# Fitting a helical minibinder to a PRELI/MSF1 domain

The surface this binder covers is largely hydrophobic. Two helical stretches and their neighbouring loops offer isoleucine, leucine and tryptophan side chains, with lysine and arginine adding positive charge along one helix. This surface belongs to our target, a PRELI/MSF1 domain-containing protein from Herpotrichiellaceae.

Target sequence: MKIFASSYTFDYSWEEVSTNNWRKYCPWNDKASHVLAVDTISRHVDADTGILRTERLITCKQNAPQWILTILGGDTTSYVYEVSYVDPKAKKVTMCSTNMTWSNLLECRETVVYQPASHEPHAKTEFKQEAKIVAMCGGWQKIRTKIEEASIERFRENAARGREGFEMVLEMSRRAFGEEREKMKMAQ

Starting binder, 63 residues: KKKKKKKLKKMMKIIEEIILILLELMKKDPDGFSSGFFDYLMLAVLAFVAIYKRLEKEVKELQ

Every structure and every effect on binding here is computed, and none is measured.

At the start, the binder's first helix lays Leu20 and Leu23 along the target helix that carries Ile143, Lys146 and Ile147. A loop leads into the second helix, where Leu43 meets target Ile68 and Trp102, Leu46 meets target Leu105 and Leu106, and Asp39 forms a salt bridge with target Arg154.

We compare each variant with the template, meaning the best design so far. Target residues are labelled as such, and the rest belong to the binder.

## The two helices

We begin with L23T in the first helix and F37W in the second, and predicted affinity falls. Thr23 keeps the leucine's partners and adds target Ala150, while Trp37 settles against target Val80, Ser97, Thr98 and Cys108, whereas the phenylalanine hardly engages the target. Salt bridges also change, with Asp31 losing its link to target Arg161. A small polar threonine may cover target Ile147 less well than leucine, but the two substitutions cannot be separated. We keep the starting template.

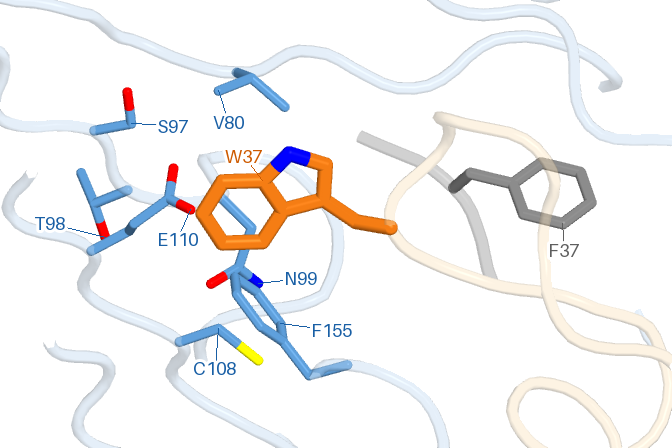
F37W beside target Val80, Ser97, Thr98 and Cys108, with the old side chain gray, the new one orange and target residues blue. Here and below, any dashes link polar atoms that lie close in one sampled model; the discussion ignores those that don't recur across predictions.

With D39S, F48T and V49P, all in the second helix, the binder is far less likely to bind, by the model. No reliable placement emerges. In the template these positions meet target Arg154, Trp67 and Cys137, respectively. Serine removes a charge, threonine removes an aromatic ring and proline interrupts helical hydrogen bonding, so any of them could contribute.

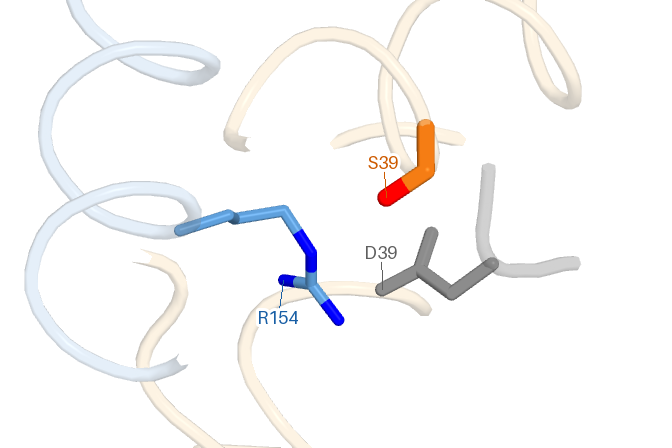
D39S near target Arg154, with the variant laid onto the template's pose.

Pairing F33Y in the loop with K53A in the second helix lowers predicted affinity. Neither ring at position 33 holds a steady target contact. Lys53, however, donates a hydrogen bond to the backbone of target Met136, which alanine's side chain cannot do. That loss is a plausible cause, though it is not tested alone.

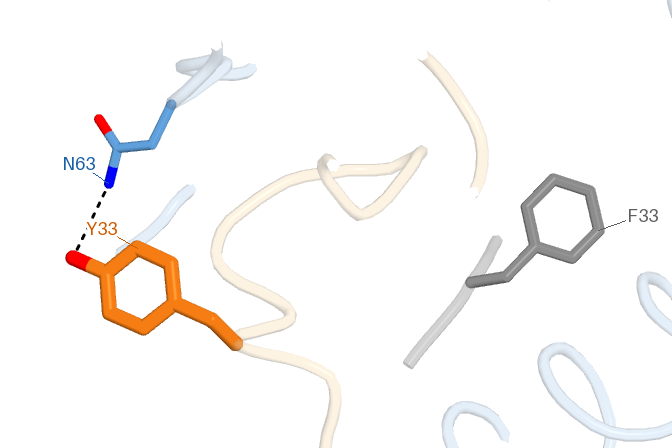
F33Y near target Asn63, with the old binder laid onto the new pose.

## The loop and its flanking helices

Next come D31H in the loop and Y52M in the second helix, and predicted affinity rises. Position 31 trades its salt bridge with target Arg161 for a backbone hydrogen bond to target Arg154. Met52 rests on target Trp140 as tyrosine does, and its flexible, sulfur-containing chain may fit the ring well. Elsewhere, Gly36 gains a backbone hydrogen bond to target Gln62 and Lys53 bonds to the backbone of target Asn104, while Ile19 leaves target Trp140. Both substitutions enter the template and share the credit.

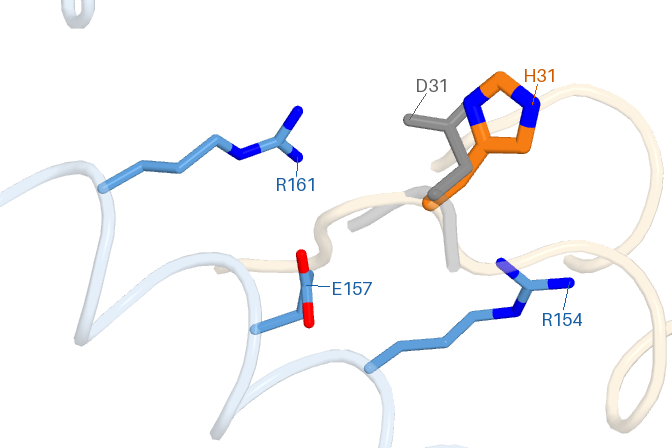
D31H with target Arg154, Glu157 and Arg161.

On this template, P30M in the loop and G36D early in the second helix leave predicted affinity about level. Met30 reaches target Glu153, where proline has no steady partner, but Asp36 loses the bond to target Gln62. The binder shifts, and Met26 comes away from target Ala150 and Arg154. Gains and losses may cancel, and the template stays.

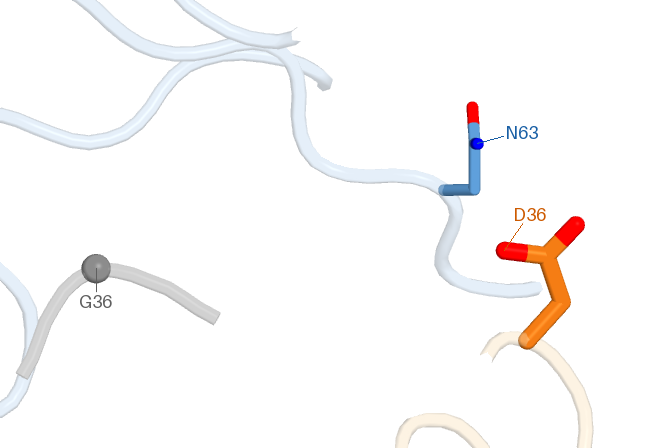
G36D near target Asn63, with the old binder laid onto the new pose.

When P30M comes with S35N, at the start of the second helix, the model finds binding less likely. This time Met30 has no lasting partner. Ser35 lies against target Asn99 and Cys108, whereas Asn35 lies against target His34, and Phe33 loses target Leu106 and Cys108. The rearrangement may cost hydrophobic packing.

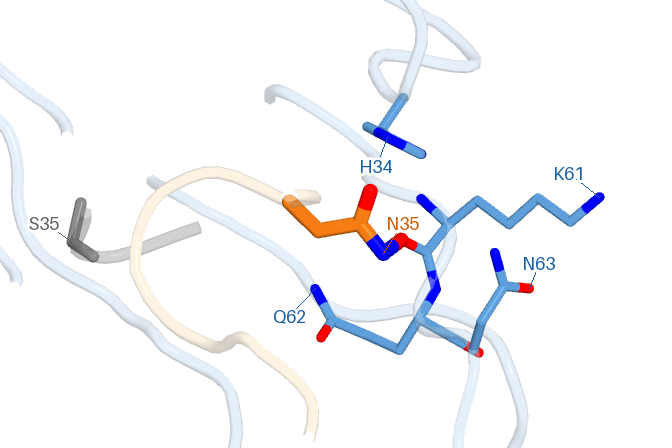
S35N near target His34, Lys61 and Gln62, with the old binder laid onto the new pose.

Combine S35N with G36D, and predicted affinity again falls. Both positions leave their old partners: Asn35 hydrogen-bonds to target Arg161, and Asp36 touches target His34 and makes a backbone hydrogen bond to target Asn158. Phe37 takes over target Leu106 and Ile133 from Phe33. New hydrogen bonds need not bring a net gain, since polar groups give up water to form them.

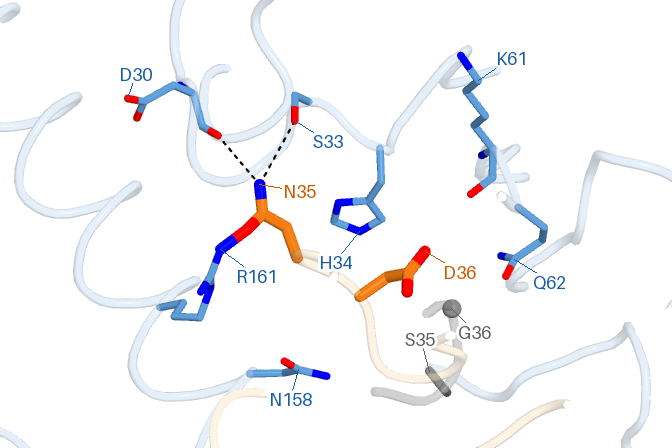
S35N and G36D among target His34, Asn158 and Arg161, with the old binder laid onto the new pose.

M26I, late in the first helix, together with G36D makes binding less likely in the model. Ile26 still touches target Arg154, but lacks methionine's backbone hydrogen bond to it and its contact with target Ala150. Asp36 moves to target His34, and Leu20 and Phe33 lose hydrophobic contacts. The shorter, branched isoleucine may lack the reach this pose needs.

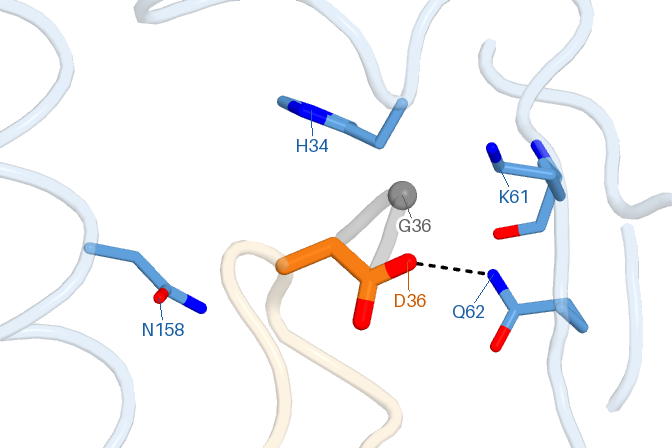
G36D near target His34, Gln62 and Asn158, with the old binder laid onto the new pose.

Now take K27E in the first helix with G36D and L43M in the second: predicted affinity rises. Lys27 has no steady partner, but Glu27 forms a salt bridge with target Lys146, a natural match of opposite charges. Met43 keeps leucine's contacts with target Ile68 and Trp102 and extends to target Ala64. Asp36 gives up the bond to target Gln62 and finds no replacement.

The pose shifts too, bringing Leu20 onto target Lys142, Leu23 onto target Ile143 and Phe38 onto target Ala150. The charge pair and the longer methionine are attractive explanations, although neither is isolated. All three substitutions join the template.

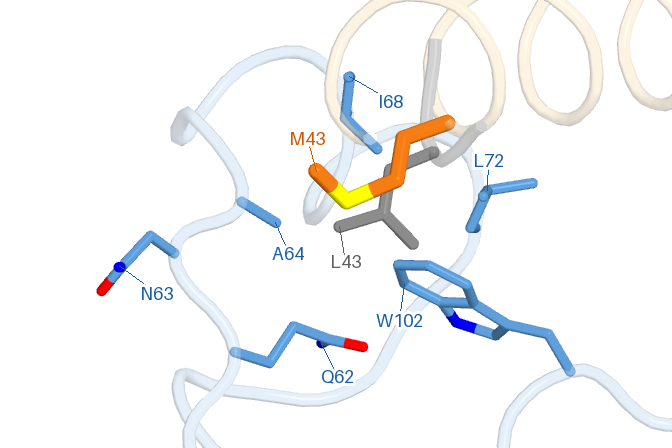
L43M among target Ala64, Ile68, Leu72 and Trp102.

Adding F33L and S35N makes little difference to predicted affinity. Position 33 has no stable target contact with either side chain. Asn35 lies against target Arg154 and hydrogen-bonds to it, where serine only grazes it, but competition from water may leave that bond little value. Neither substitution is kept.

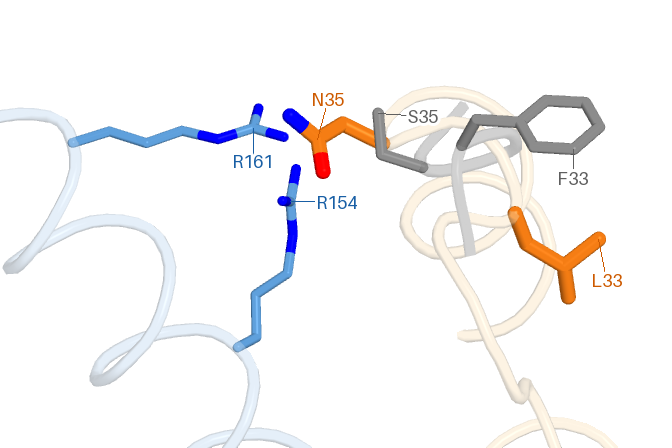
S35N and F33L with target Arg154 and Arg161.

## The helical faces and their edges

With I19L and L20E in the first helix and Y40W in the second, predicted affinity falls sharply. Leu19 retains target Ile143, and Trp40 retains target Pro65 while adding target Trp67. Glu20, however, loses leucine's hold on target Lys142 and Ile143, and the Glu27 salt bridge disappears. Placing a charge in a hydrophobic contact is the likeliest problem, even with target lysines nearby.

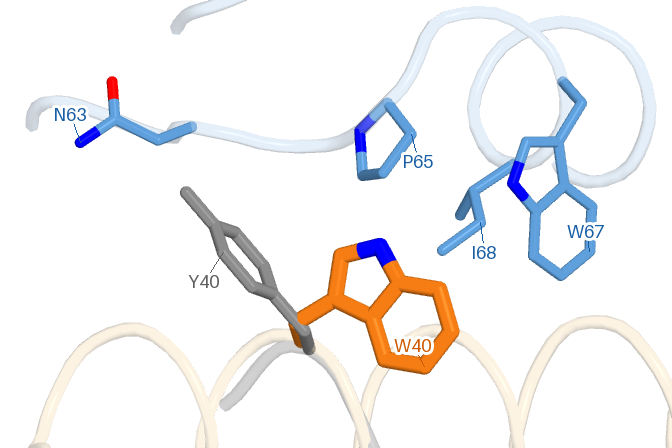
Y40W beside target Pro65, Trp67 and Ile68.

P30M and S35N return on the current template, and predicted affinity is essentially unchanged. Met30 gains target Glu153 and Asn35 bonds to target Arg154, while Phe48 loses target Trp67 and Arg54 no longer rests on target Ile71. The template stays. This same pair lowers predicted affinity on the previous template, so its effect appears to depend on the surrounding sequence and pose.

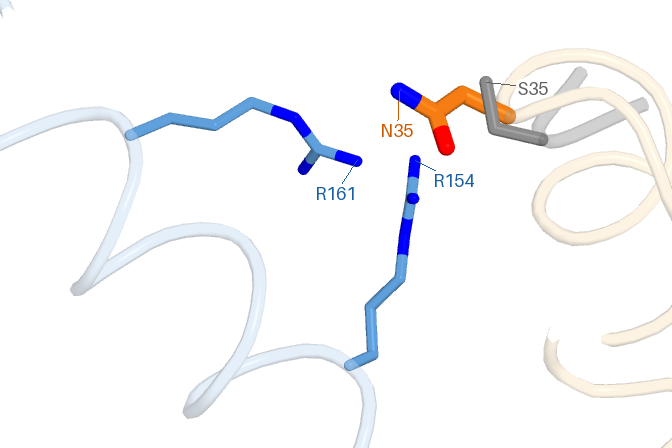
S35N with target Arg154 and Arg161.

The variant with H31Y in the loop and F38I and L46F in the second helix is less likely to bind, by the model. Position 31 has no steady partner before or after. Ile38 keeps target Arg154 but loses target Ala150. Phe46 keeps target Leu105 and Leu106 and reaches target Ile147, which Met42 loses. The larger ring may therefore displace existing packing.

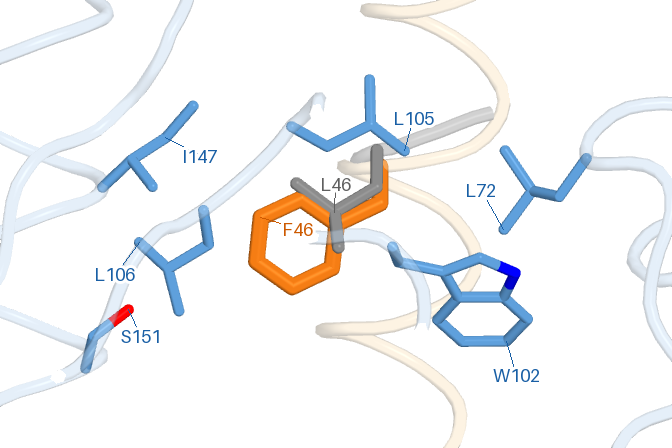
L46F among target Trp102, Leu105, Leu106 and Ile147.

K3H and L25I, both in the first helix, leave the modelled likelihood of binding about where it is. Neither position engages the target steadily with either residue, which fits the result despite small contact changes along the second helix. We keep the template.

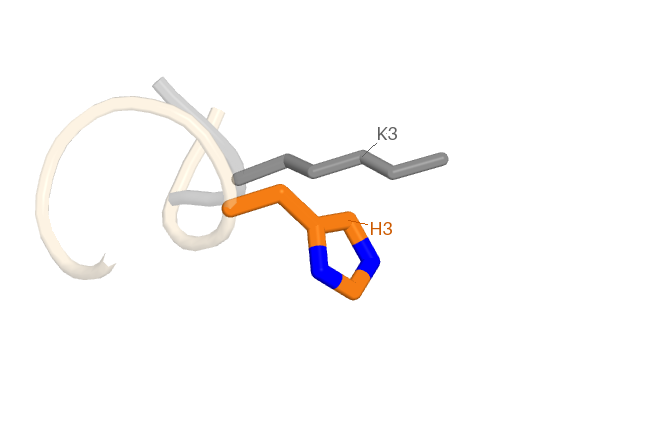
K3H, with no target residue close enough to be drawn.

## Around target Leu105 and Leu106

Predicted affinity drops steeply with F38A, L46M and A47V, all in the second helix. Ala38 loses target Ala150 and only brushes target Arg154. Met46 leaves target Leu105 and Leu106 for target Trp102, which Met43 loses. Val47 adds target Trp67 and Ile68 to alanine's partners, target Ile71 and Leu72, but this apparently cannot replace the packing lost elsewhere.

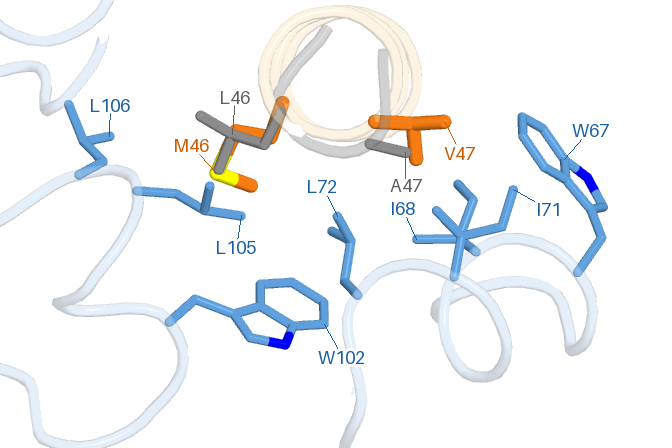
A47V and L46M among target Trp67, Ile71, Trp102, Leu105 and Leu106.

On the same helix, A44L, L46I and K53R make binding far less likely in the model. Leu44 stays on target Trp67, and Ile46 keeps both of its partners and adds target Leu72. Arg53 keeps the bond to target Met136, adds one to the backbone of target Asn104, and trades target Trp140 for target Leu105. These local contacts do not explain the fall. Phe38, Met42 and Phe48 each lose packing, so the new shapes may unseat the helix.

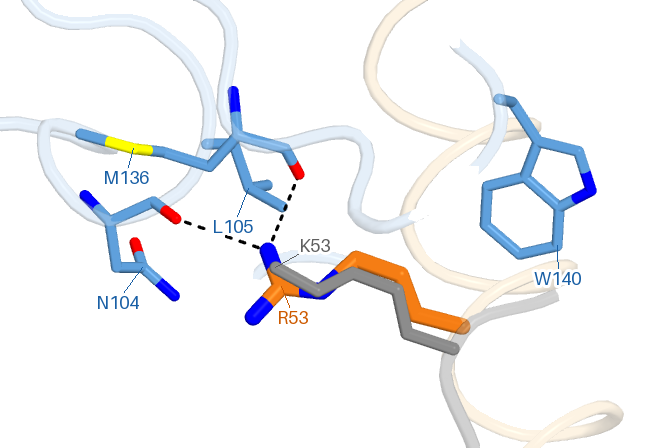
K53R with target Asn104, Leu105, Met136 and Trp140.

For E16L in the first helix with S35L and L46F in the second, predicted affinity falls a long way. The model cannot place this binder with confidence, leaving no new contacts to read. In the template, Glu16 and Ser35 only skim the target, while Leu46 sits against target Leu105 and Leu106. Crowding by phenylalanine would fit both L46F variants, but the two new leucines may also matter.

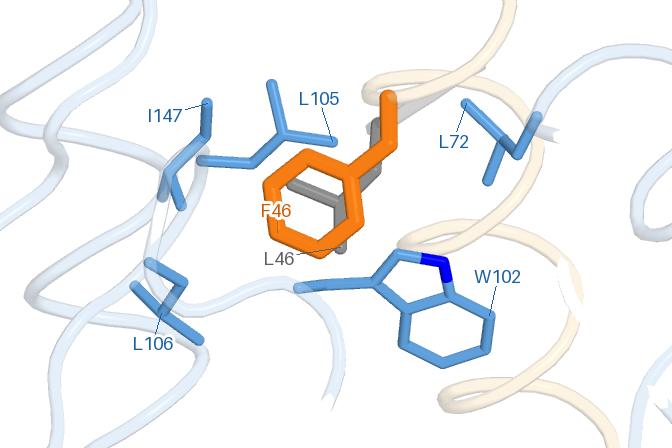
L46F with target Leu72, Trp102, Leu105, Leu106 and Ile147.

L46T and A50I, a helical turn apart, bring a large fall in predicted affinity. Again, no dependable pose emerges. Both original residues touch target Leu105, so threonine may put a hydroxyl into a hydrophobic site while isoleucine crowds a space suited to alanine.

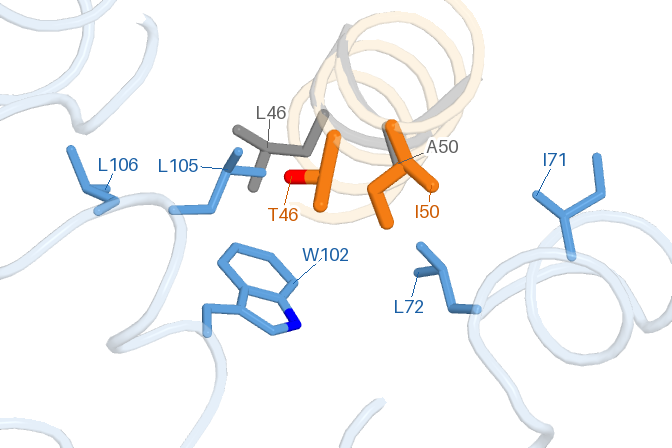
L46T and A50I with target Ile71, Leu72, Trp102, Leu105 and Leu106.

## The whole interface

The best design carries D31H and Y52M together with K27E, G36D and L43M. By the model it is far more likely to bind than the starting design, and its interface is predicted with confidence.

Final binder: KKKKKKKLKKMMKIIEEIILILLELMEKDPHGFSSDFFDYLMMAVLAFVAIMKRLEKEVKELQ

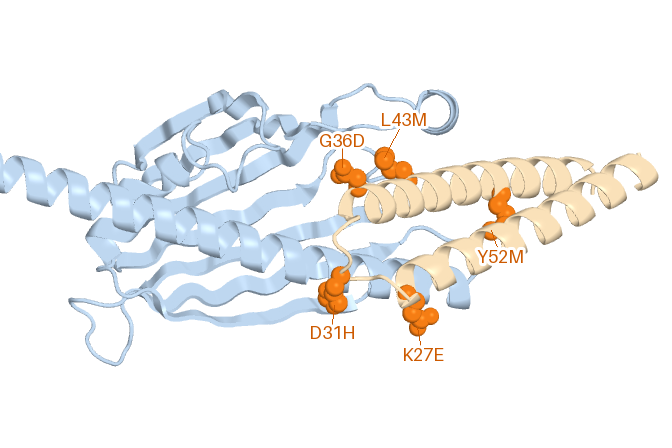
The final complex, with the target pale blue, the binder pale orange and the side chains that differ from the start as orange spheres.

What does this target want? The predictions favor a continuous hydrophobic face on the second helix. That means leucine at 46 against target Leu105 and Leu106, methionine at 43 against target Ala64, Ile68 and Trp102, and small alanines at 44, 47 and 50. Phe38 and Met42 cover target Ala150, Phe48 meets target Trp67, and Met52 rests on target Trp140. On the first helix, they favor aliphatic side chains at 19, 20 and 23 around target Ile143.

Around that face, the favored design places acids at 27 and 39, opposite target Lys146 and Arg154, and a lysine at 53 to bond with the backbone of target Met136. Extra contacts from positions 30 and 35 bring no predicted gain.

The predictions argue against polar or charged replacements for Leu20 and Leu23, proline within the second helix, a smaller residue at 38 and added bulk at the interface alanines. Each caution is an inference from substitutions made in combination. The most consistent concerns Leu46: predicted affinity falls in every variant that replaces it, whether with phenylalanine, methionine, isoleucine or threonine.